# Substitutions in a minibinder against a bacterial selenocysteine-containing oxidoreductase

Target sequence: MERRLFFLINMAQRKMFRYVDSACEAELGFSVTQVAALLFIARHEGGLQKDLGAALALNKPAVTGLCGRMEQNGLIERRPCEQDGRASRLYLTPQGKAVLPRVMPLLTRMNASLAADFSDEELDVVVRFLNKVMDNFA

Starting binder sequence: MSEEELKKKLLSEMKEHERTVERFFDEEFERRAREGEEPDEEDDEALYEARDFVIFVGFRLIRNRLENQ

The predicted pose of the binder on its target:
């Protein structure tokens, strides 16, 4: 049987992203991009808005719009950077912090559902294969 | 943009993006070490998962932008 590995990897990636975004919205009420932003800000509280933009590969208008929506939804607070009027610093609100404990269990459940029906040995082979793919295209 | 040009630009931007995110999260590990925080296996795992999720989302955003050029 021919195994079309390159095609399967690409198709799986697209389907998984739609699934992750849909799950984030259904269970957390936020887009996958907003969830990624919360995770980044939680580990870089007080960091610059431009650094969030770099971390999400968003240009300035896009990251500004994202932060505006998140602030309007009560998840973050923007504060002006001292002495640099062009910069904003990002902080989680109490509401934003309350989302974080729900994120990691969701990601864990999604990963566990991928592993379902496979033995540890089979999963070890899958991990070795995926790491080799990443190394070949690094 | 041709299909070949799109593939080259996509790979280049994804590689740069991954390095950028890794650098931000490496700085957090370095800060924790400097401040004498004890290693915490569960918190370390959560930090790596956050990093990988941020990379994952950024990859898609790059692809969306380049495919809409």
């Amino acid at each position: 049987m021919e195994r079309r590995l390159f095609f399967l990897i690409n198709m799986a990636q697209r389907k998984m992203f739609r699934y992750v975004d849909s799950a984030c919205e259904a269970e957390l009420g936020f887009s996958v991009t907003q969830v990624a932003a919360l995770l980044f800000i939680a580990r870089h509280e007080g960091g610059l808005q431009k650094d969030l933009g770099a971390a999400l590969a968003l240009n300035k208008p896009a990251v500004t719009g994202l932060c505006g929506r998140m602030e309007q939804n009560g998840l973050i607070e923007r504060r002006p950077c001292e002495q640099d009027g062009r910069a904003s610093r990002l902080y989680l609100t109490p509401q934003g912090k309350a989302v974080l404990p729900r994120v990691m269990p969701l990601l864990t459940r999604m990963n566990a559902s991928l592993a379902a029906d496979f033995s540890d040995e089979e999963l070890d082979v899958v991990v070795r294969f995926l790491n080799k793919v990443m190394d070949n295209f690094a | 943009m041709s299909e070949e040009e799109l593939k080259k630009k996509l790979l280049s931007e994804m590689k740069e993006h991954e390095r950028t995110v890794e650098r931000f999260f490496d700085e957090e590990f370095e800060r924790r070490a400097r401040e004498g925080e004890e290693p915490d296996e569960e918190d370390d795992e959560a930090l790596y998962e956050a990093r990988d999720f941020v990379i994952f989302v950024g990859f898609r955003l790059i692809r969306n932008r380049l495919e809409n050029q």

The target is a bacterial selenocysteine-containing oxidoreductase, or possibly one domain of it, and the site is mostly helical. Helix 1 of the 69-residue binder lies against target F40, R43, H44, D51 and A54 to L56. Helix 2 covers a largely nonpolar surface that includes target F17, V20, A36, L39, A55 to L58, M104 and L107, and it also reaches target R43.

All structures and binding outcomes here are computed, not measured.

## E28→D

After E28→D in helix 1, predicted affinity for the target is about the same. Glutamate only grazes target R43, and the shorter aspartate does likewise with the same charge, so there seems little to gain or lose. The starting design remains the running best.

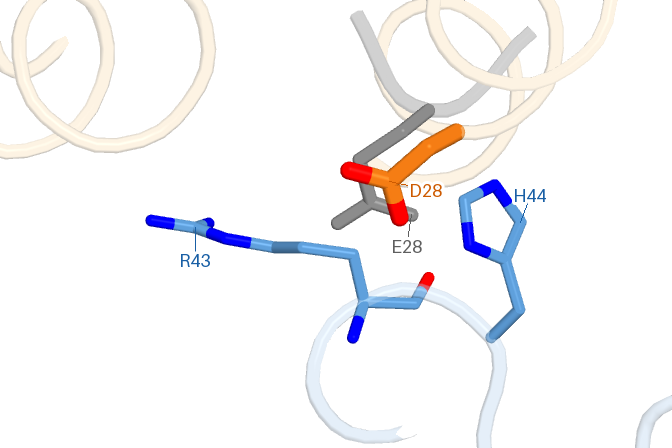
E28→D beside target R43 and H44, with the old side chain in gray, the new one in orange and target residues in blue. Throughout, dashed lines are the polar contacts of just the one model drawn; a bond that most other predictions lack is treated as absent in the text.

## M14→R and A50→V

Between the running best and the mutant with M14→R and A50→V, the better predicted binder is the mutant. Position 14 in helix 1 has no lasting target contact as either residue. In helix 2, V50 rests on target L39 as alanine did. Elsewhere, binder H17 gains a hydrogen bond to the backbone of target A55, and binder V57 reaches target L56.

The larger valine may fill the nonpolar space better, but neither substitution is tested alone. Both are carried forward.

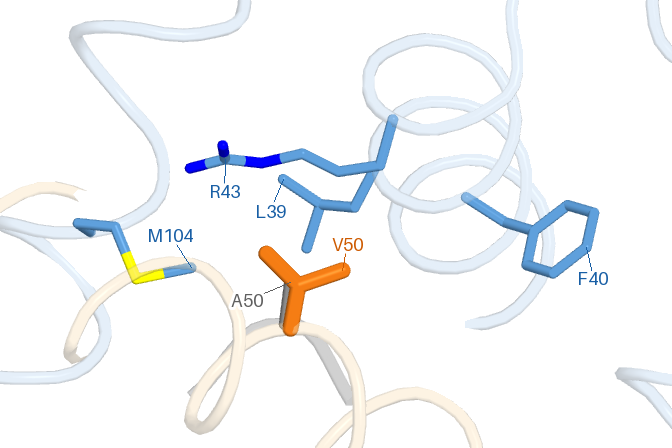
A50→V with target L39, F40, R43 and M104.

## F25→Q

Under F25→Q in helix 1, modelled binding is far worse. The phenyl ring sits against target F40, R43 and H44, whereas glutamine holds none of them. Binder F24 also loses its backbone hydrogen bond to target H44, and binder V57 and L61 leave target L56. A flexible polar side chain probably cannot replace the broad ring that seats this helix.

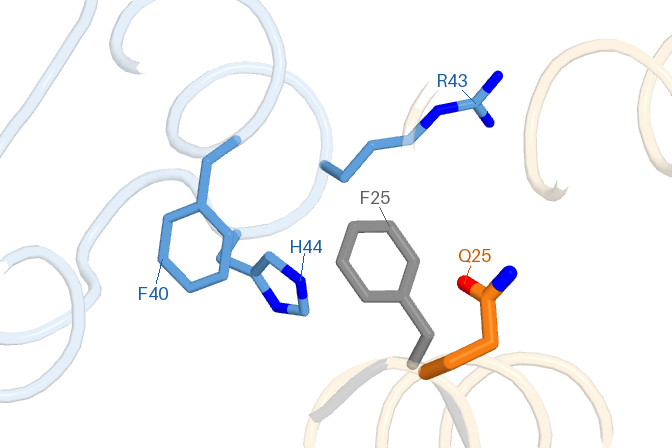
F25→Q with target F40, R43 and H44.

## F24→M

For predicted binding, F24→M in helix 1 is roughly neutral. Methionine keeps the contacts with target F40, D51 and A55 and the backbone hydrogen bond to target H44, although both it and binder T20 lose target A54. Another large nonpolar side chain apparently serves here. The running best keeps F24.

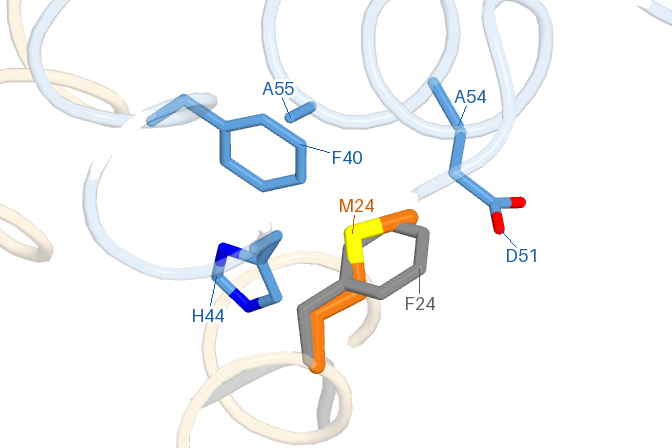
F24→M among target F40, H44, D51, A54 and A55.

## T20→S

For T20→S in helix 1, computed binding is lower. Threonine leans on target A54, while serine, one methyl group smaller, only brushes it. Binder L61 also loses target L56. The missing methyl may matter, but the same A54 contact disappears without penalty under F24→M, so it is an incomplete explanation.

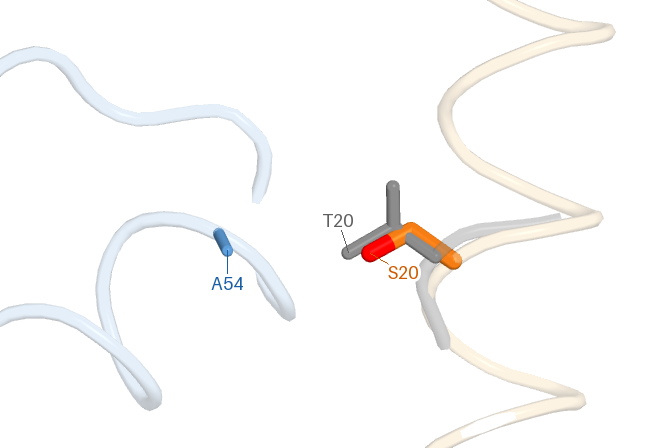
T20→S next to target A54.

## E49→D and I62→E

The prediction for E49→D with I62→E, both in helix 2, is much weaker binding than the running best. Binder E49 originally touches target M104, and I62 touches target A57. The mutant has no reliable bound position, so its contacts cannot be read. A charge beside the nonpolar alanine could be costly, but its effect cannot be separated from the shortening at position 49.

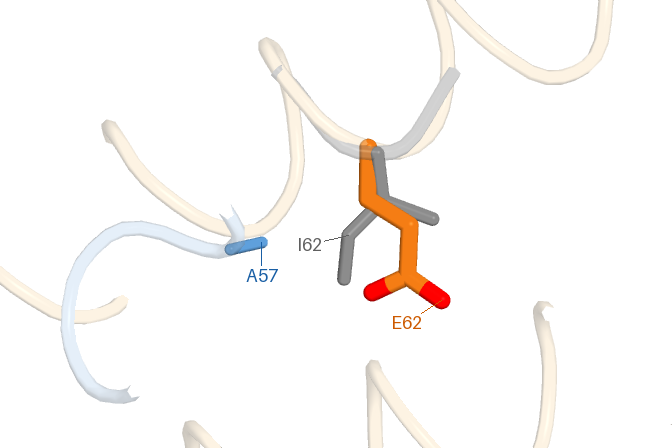
I62→E next to target A57.

## H17→F

After H17→F in helix 1, predicted affinity is far lower. Histidine hydrogen-bonds to the backbone of target A55 and lies against target A57; the mutant cannot be placed with confidence. Phenylalanine keeps an aromatic ring but lacks the ring nitrogens, which suggests that the hydrogen bond matters.

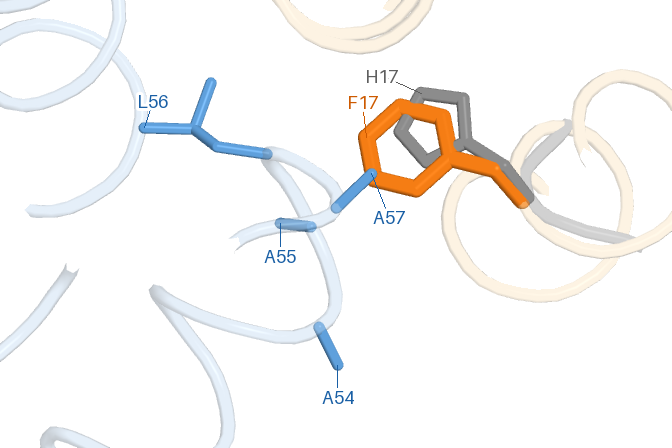
H17→F, laid onto the earlier design's pose, with target A54, A55, L56 and A57.

## D43→E

Of the running best and the D43→E mutant, neither is predicted to bind clearly better. Both acids form a salt bridge from helix 2 to target R43, so the extra length seems tolerated. Binder R32 no longer sits close to the like charge of that arginine, with no evident benefit. Binder D43 stays.

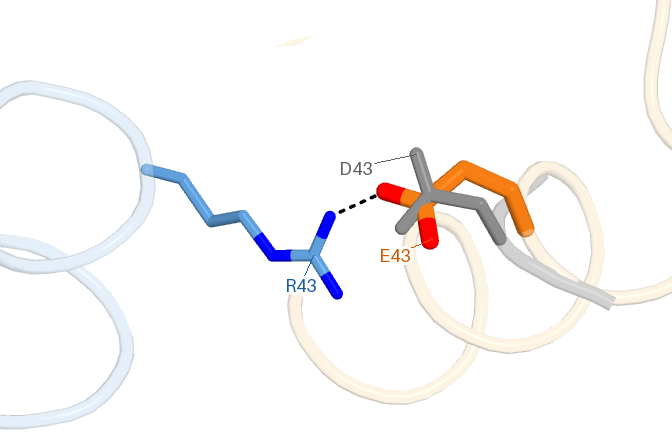
Binder D43→E opposite target R43.

## H17→R and F24→Y

Under H17→R and F24→Y together, predicted binding is far worse. No dependable pose emerges to compare with the original helix 1 contacts. Arginine may be too long to reproduce histidine's bond to the backbone of target A55, and tyrosine adds a hydroxyl where phenylalanine fits among target F40, D51, A54 and A55. Either or both could be responsible.

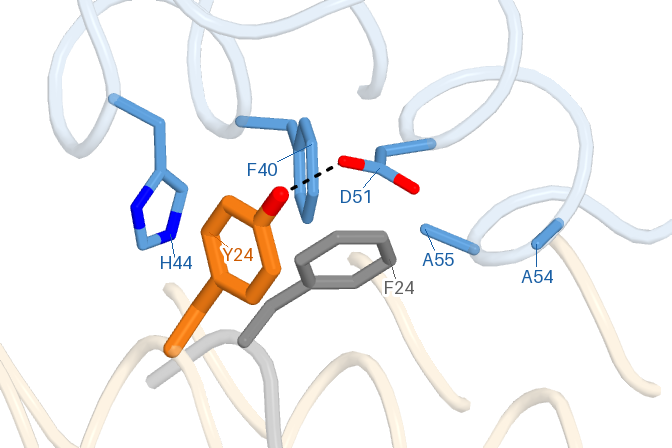
F24→Y with target F40, H44, D51, A54 and A55.

## V21→L

For modelled binding, V21→L in helix 1 is detrimental. Leucine keeps valine's contact with target A55 and adds target F40. However, binder F25 loses target R43, and binder V57 and L61 lose target L56. The extra bulk may wedge the surfaces apart, gaining a local contact at the expense of others.

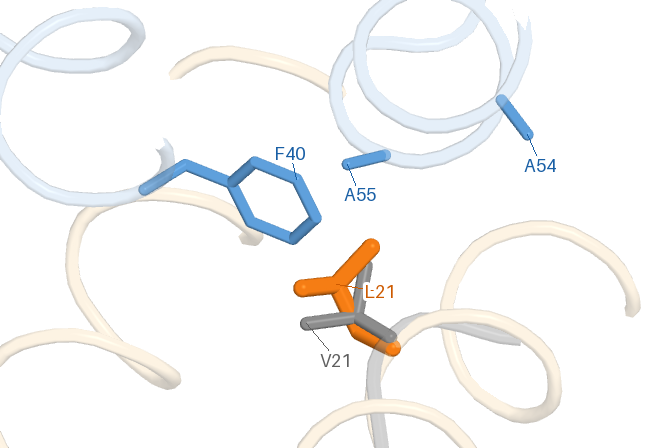
V21→L with target F40, A54 and A55.

## H17→V and T20→I

For H17→V with T20→I, computed binding is much lower. The original helix 1 pair meets target A54, A55 and A57, while the mutant's placement is uncertain. Valine's side chain cannot hydrogen-bond to the target backbone, a plausible cause, though the bulkier isoleucine may contribute.

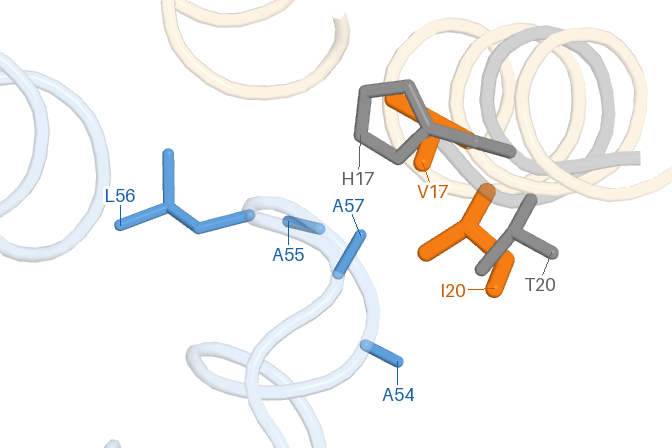
H17→V and T20→I with target A54, A55, L56 and A57.

## L47→H

The prediction for L47→H in helix 2 is improved binding relative to the running best. Both side chains lie against target R43. Binder E28 gains a contact with target H44, and binder V50 with target R43. Meanwhile binder T20, F53 and F56 lose target A54, V35 and V20, respectively.

A flat, polar ring may suit arginine's guanidinium group better than leucine does, though the wider shift in packing could also contribute. H47 joins R14 and V50 in the running best.

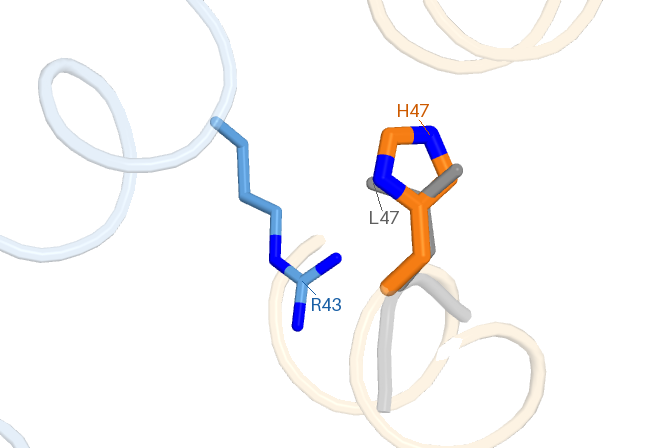
L47→H against target R43.

## H17→K

After H17→K, expected affinity is far lower. The mutant has no trustworthy pose. Lysine can donate hydrogen bonds, so a donor alone seems insufficient. Histidine's compact ring probably supplies the geometry to bond with the backbone of target A55 while resting on target A57.

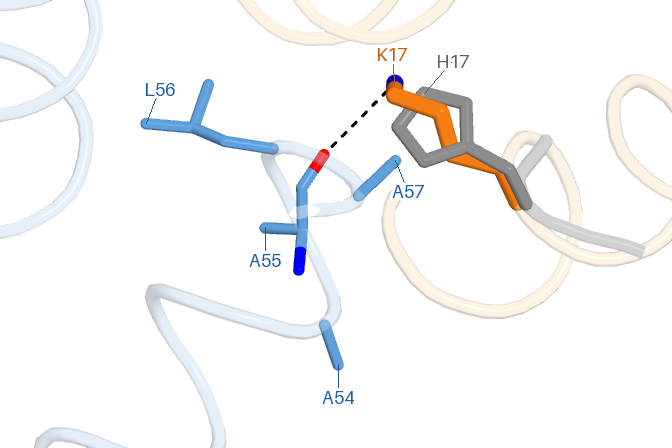
H17→K with target A54, A55, L56 and A57.

## D43→S and G58→Q

Between the running best and the helix 2 mutant with D43→S and G58→Q, the running best is by far the better predicted binder. Serine gives up the salt bridge to target R43. Where glycine only skims target L56 and A57, glutamine presses on both and on target A55, and hydrogen-bonds to the A55 backbone.

Binder H17 loses its own bond to that backbone, and binder V54 and L61 lose target A55 and L56, respectively. Glutamine may be displacing the histidine, but the missing salt bridge could matter too.

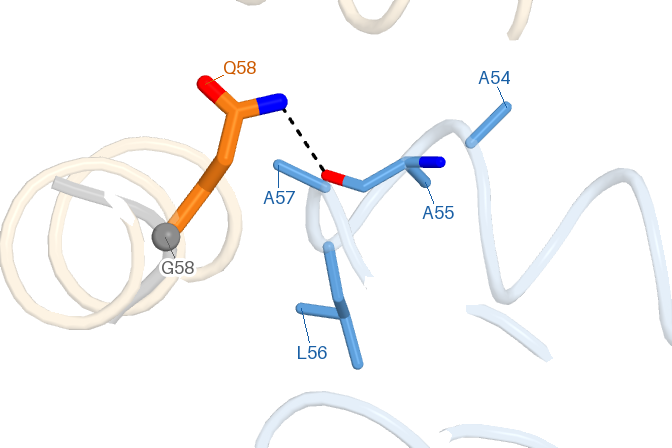
G58→Q with target A54, A55, L56 and A57.

## F53→V

Under F53→V in helix 2, modelled binding is essentially unaffected. Phenylalanine spans target V20, V32, A36, L39 and L107. Valine keeps only target L39, while binder V54 picks up target F40. The contacts do not explain why so much packing is dispensable. The running best keeps F53.

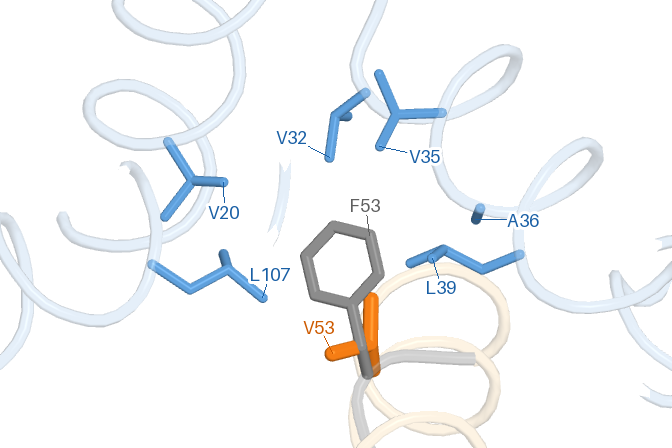
F53→V with target V20, V32, V35, A36, L39 and L107.

## V21→I

For predicted binding, V21→I is strongly detrimental. Both residues touch target A55 and no other contact changes, so the contacts leave the drop unexplained. Taken with V21→L, it suggests little room for anything larger than valine.

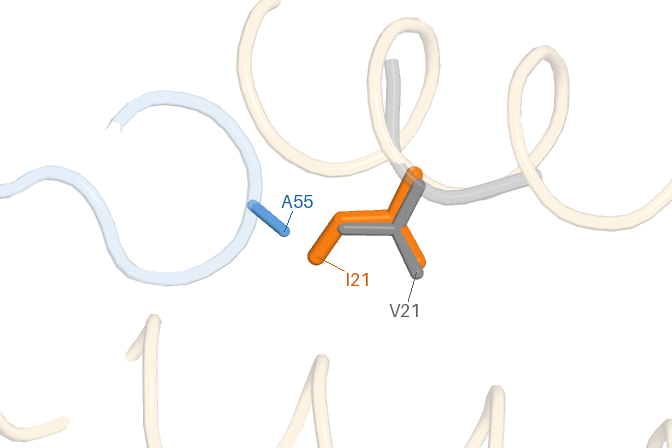
V21→I next to target A55.

## K15→A and F25→I

For K15→A with F25→I in helix 1, computed binding is far lower. Alanine loses lysine's contact with target A138, and isoleucine loses the ring's hold on target F40, R43 and H44. Binder F24 and E28 also let go of target H44. Binder T20, F53 and F56 regain target A54, V35 and V20, evidently without compensating. The resemblance to F25→Q points to the missing ring, although K15→A may add to the loss.

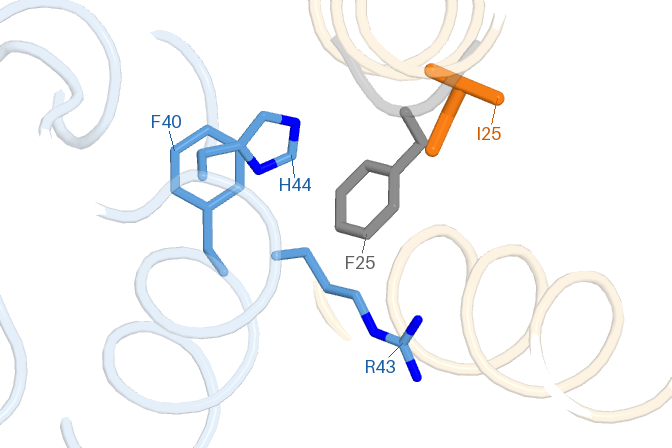
F25→I with target F40, R43 and H44.

## The overall best design

The best design carries M14→R, A50→V and L47→H. It is predicted to bind far better than the start, with a confidently modelled interface.

Final binder sequence: MSEEELKKKLLSERKEHERTVERFFDEEFERRAREGEEPDEEDDEAHYEVRDFVIFVGFRLIRNRLENQ

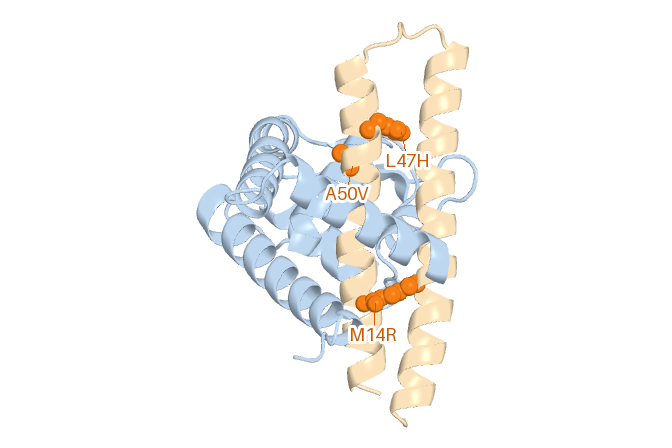
The final complex, with the target in pale blue, the binder in pale orange and the side chains that differ from the start as orange spheres.

## What this target wants from a binder

In helix 1, the predictions favor histidine at position 17 to bond with the backbone of target A55, a compact valine at 21, and a phenyl ring at 25 against target F40, R43 and H44. Threonine is preferred to serine at 20. In helix 2, they favor histidine at 47 against target R43, and valine at 50 against target L39, the latter supported only together with binder R14.

Other binder positions are more forgiving in the models: either acid serves at 28 and 43, methionine at 24, and valine at 53.

The predictions argue against replacing binder H17 or F25 and against enlarging V21. They also disfavor D43→S with G58→Q, and E49→D with I62→E, each known only as a pair. Several mutants with weaker predicted binding lose the contact between binder L61 and target L56, so new contacts seem best added where they leave that packing intact.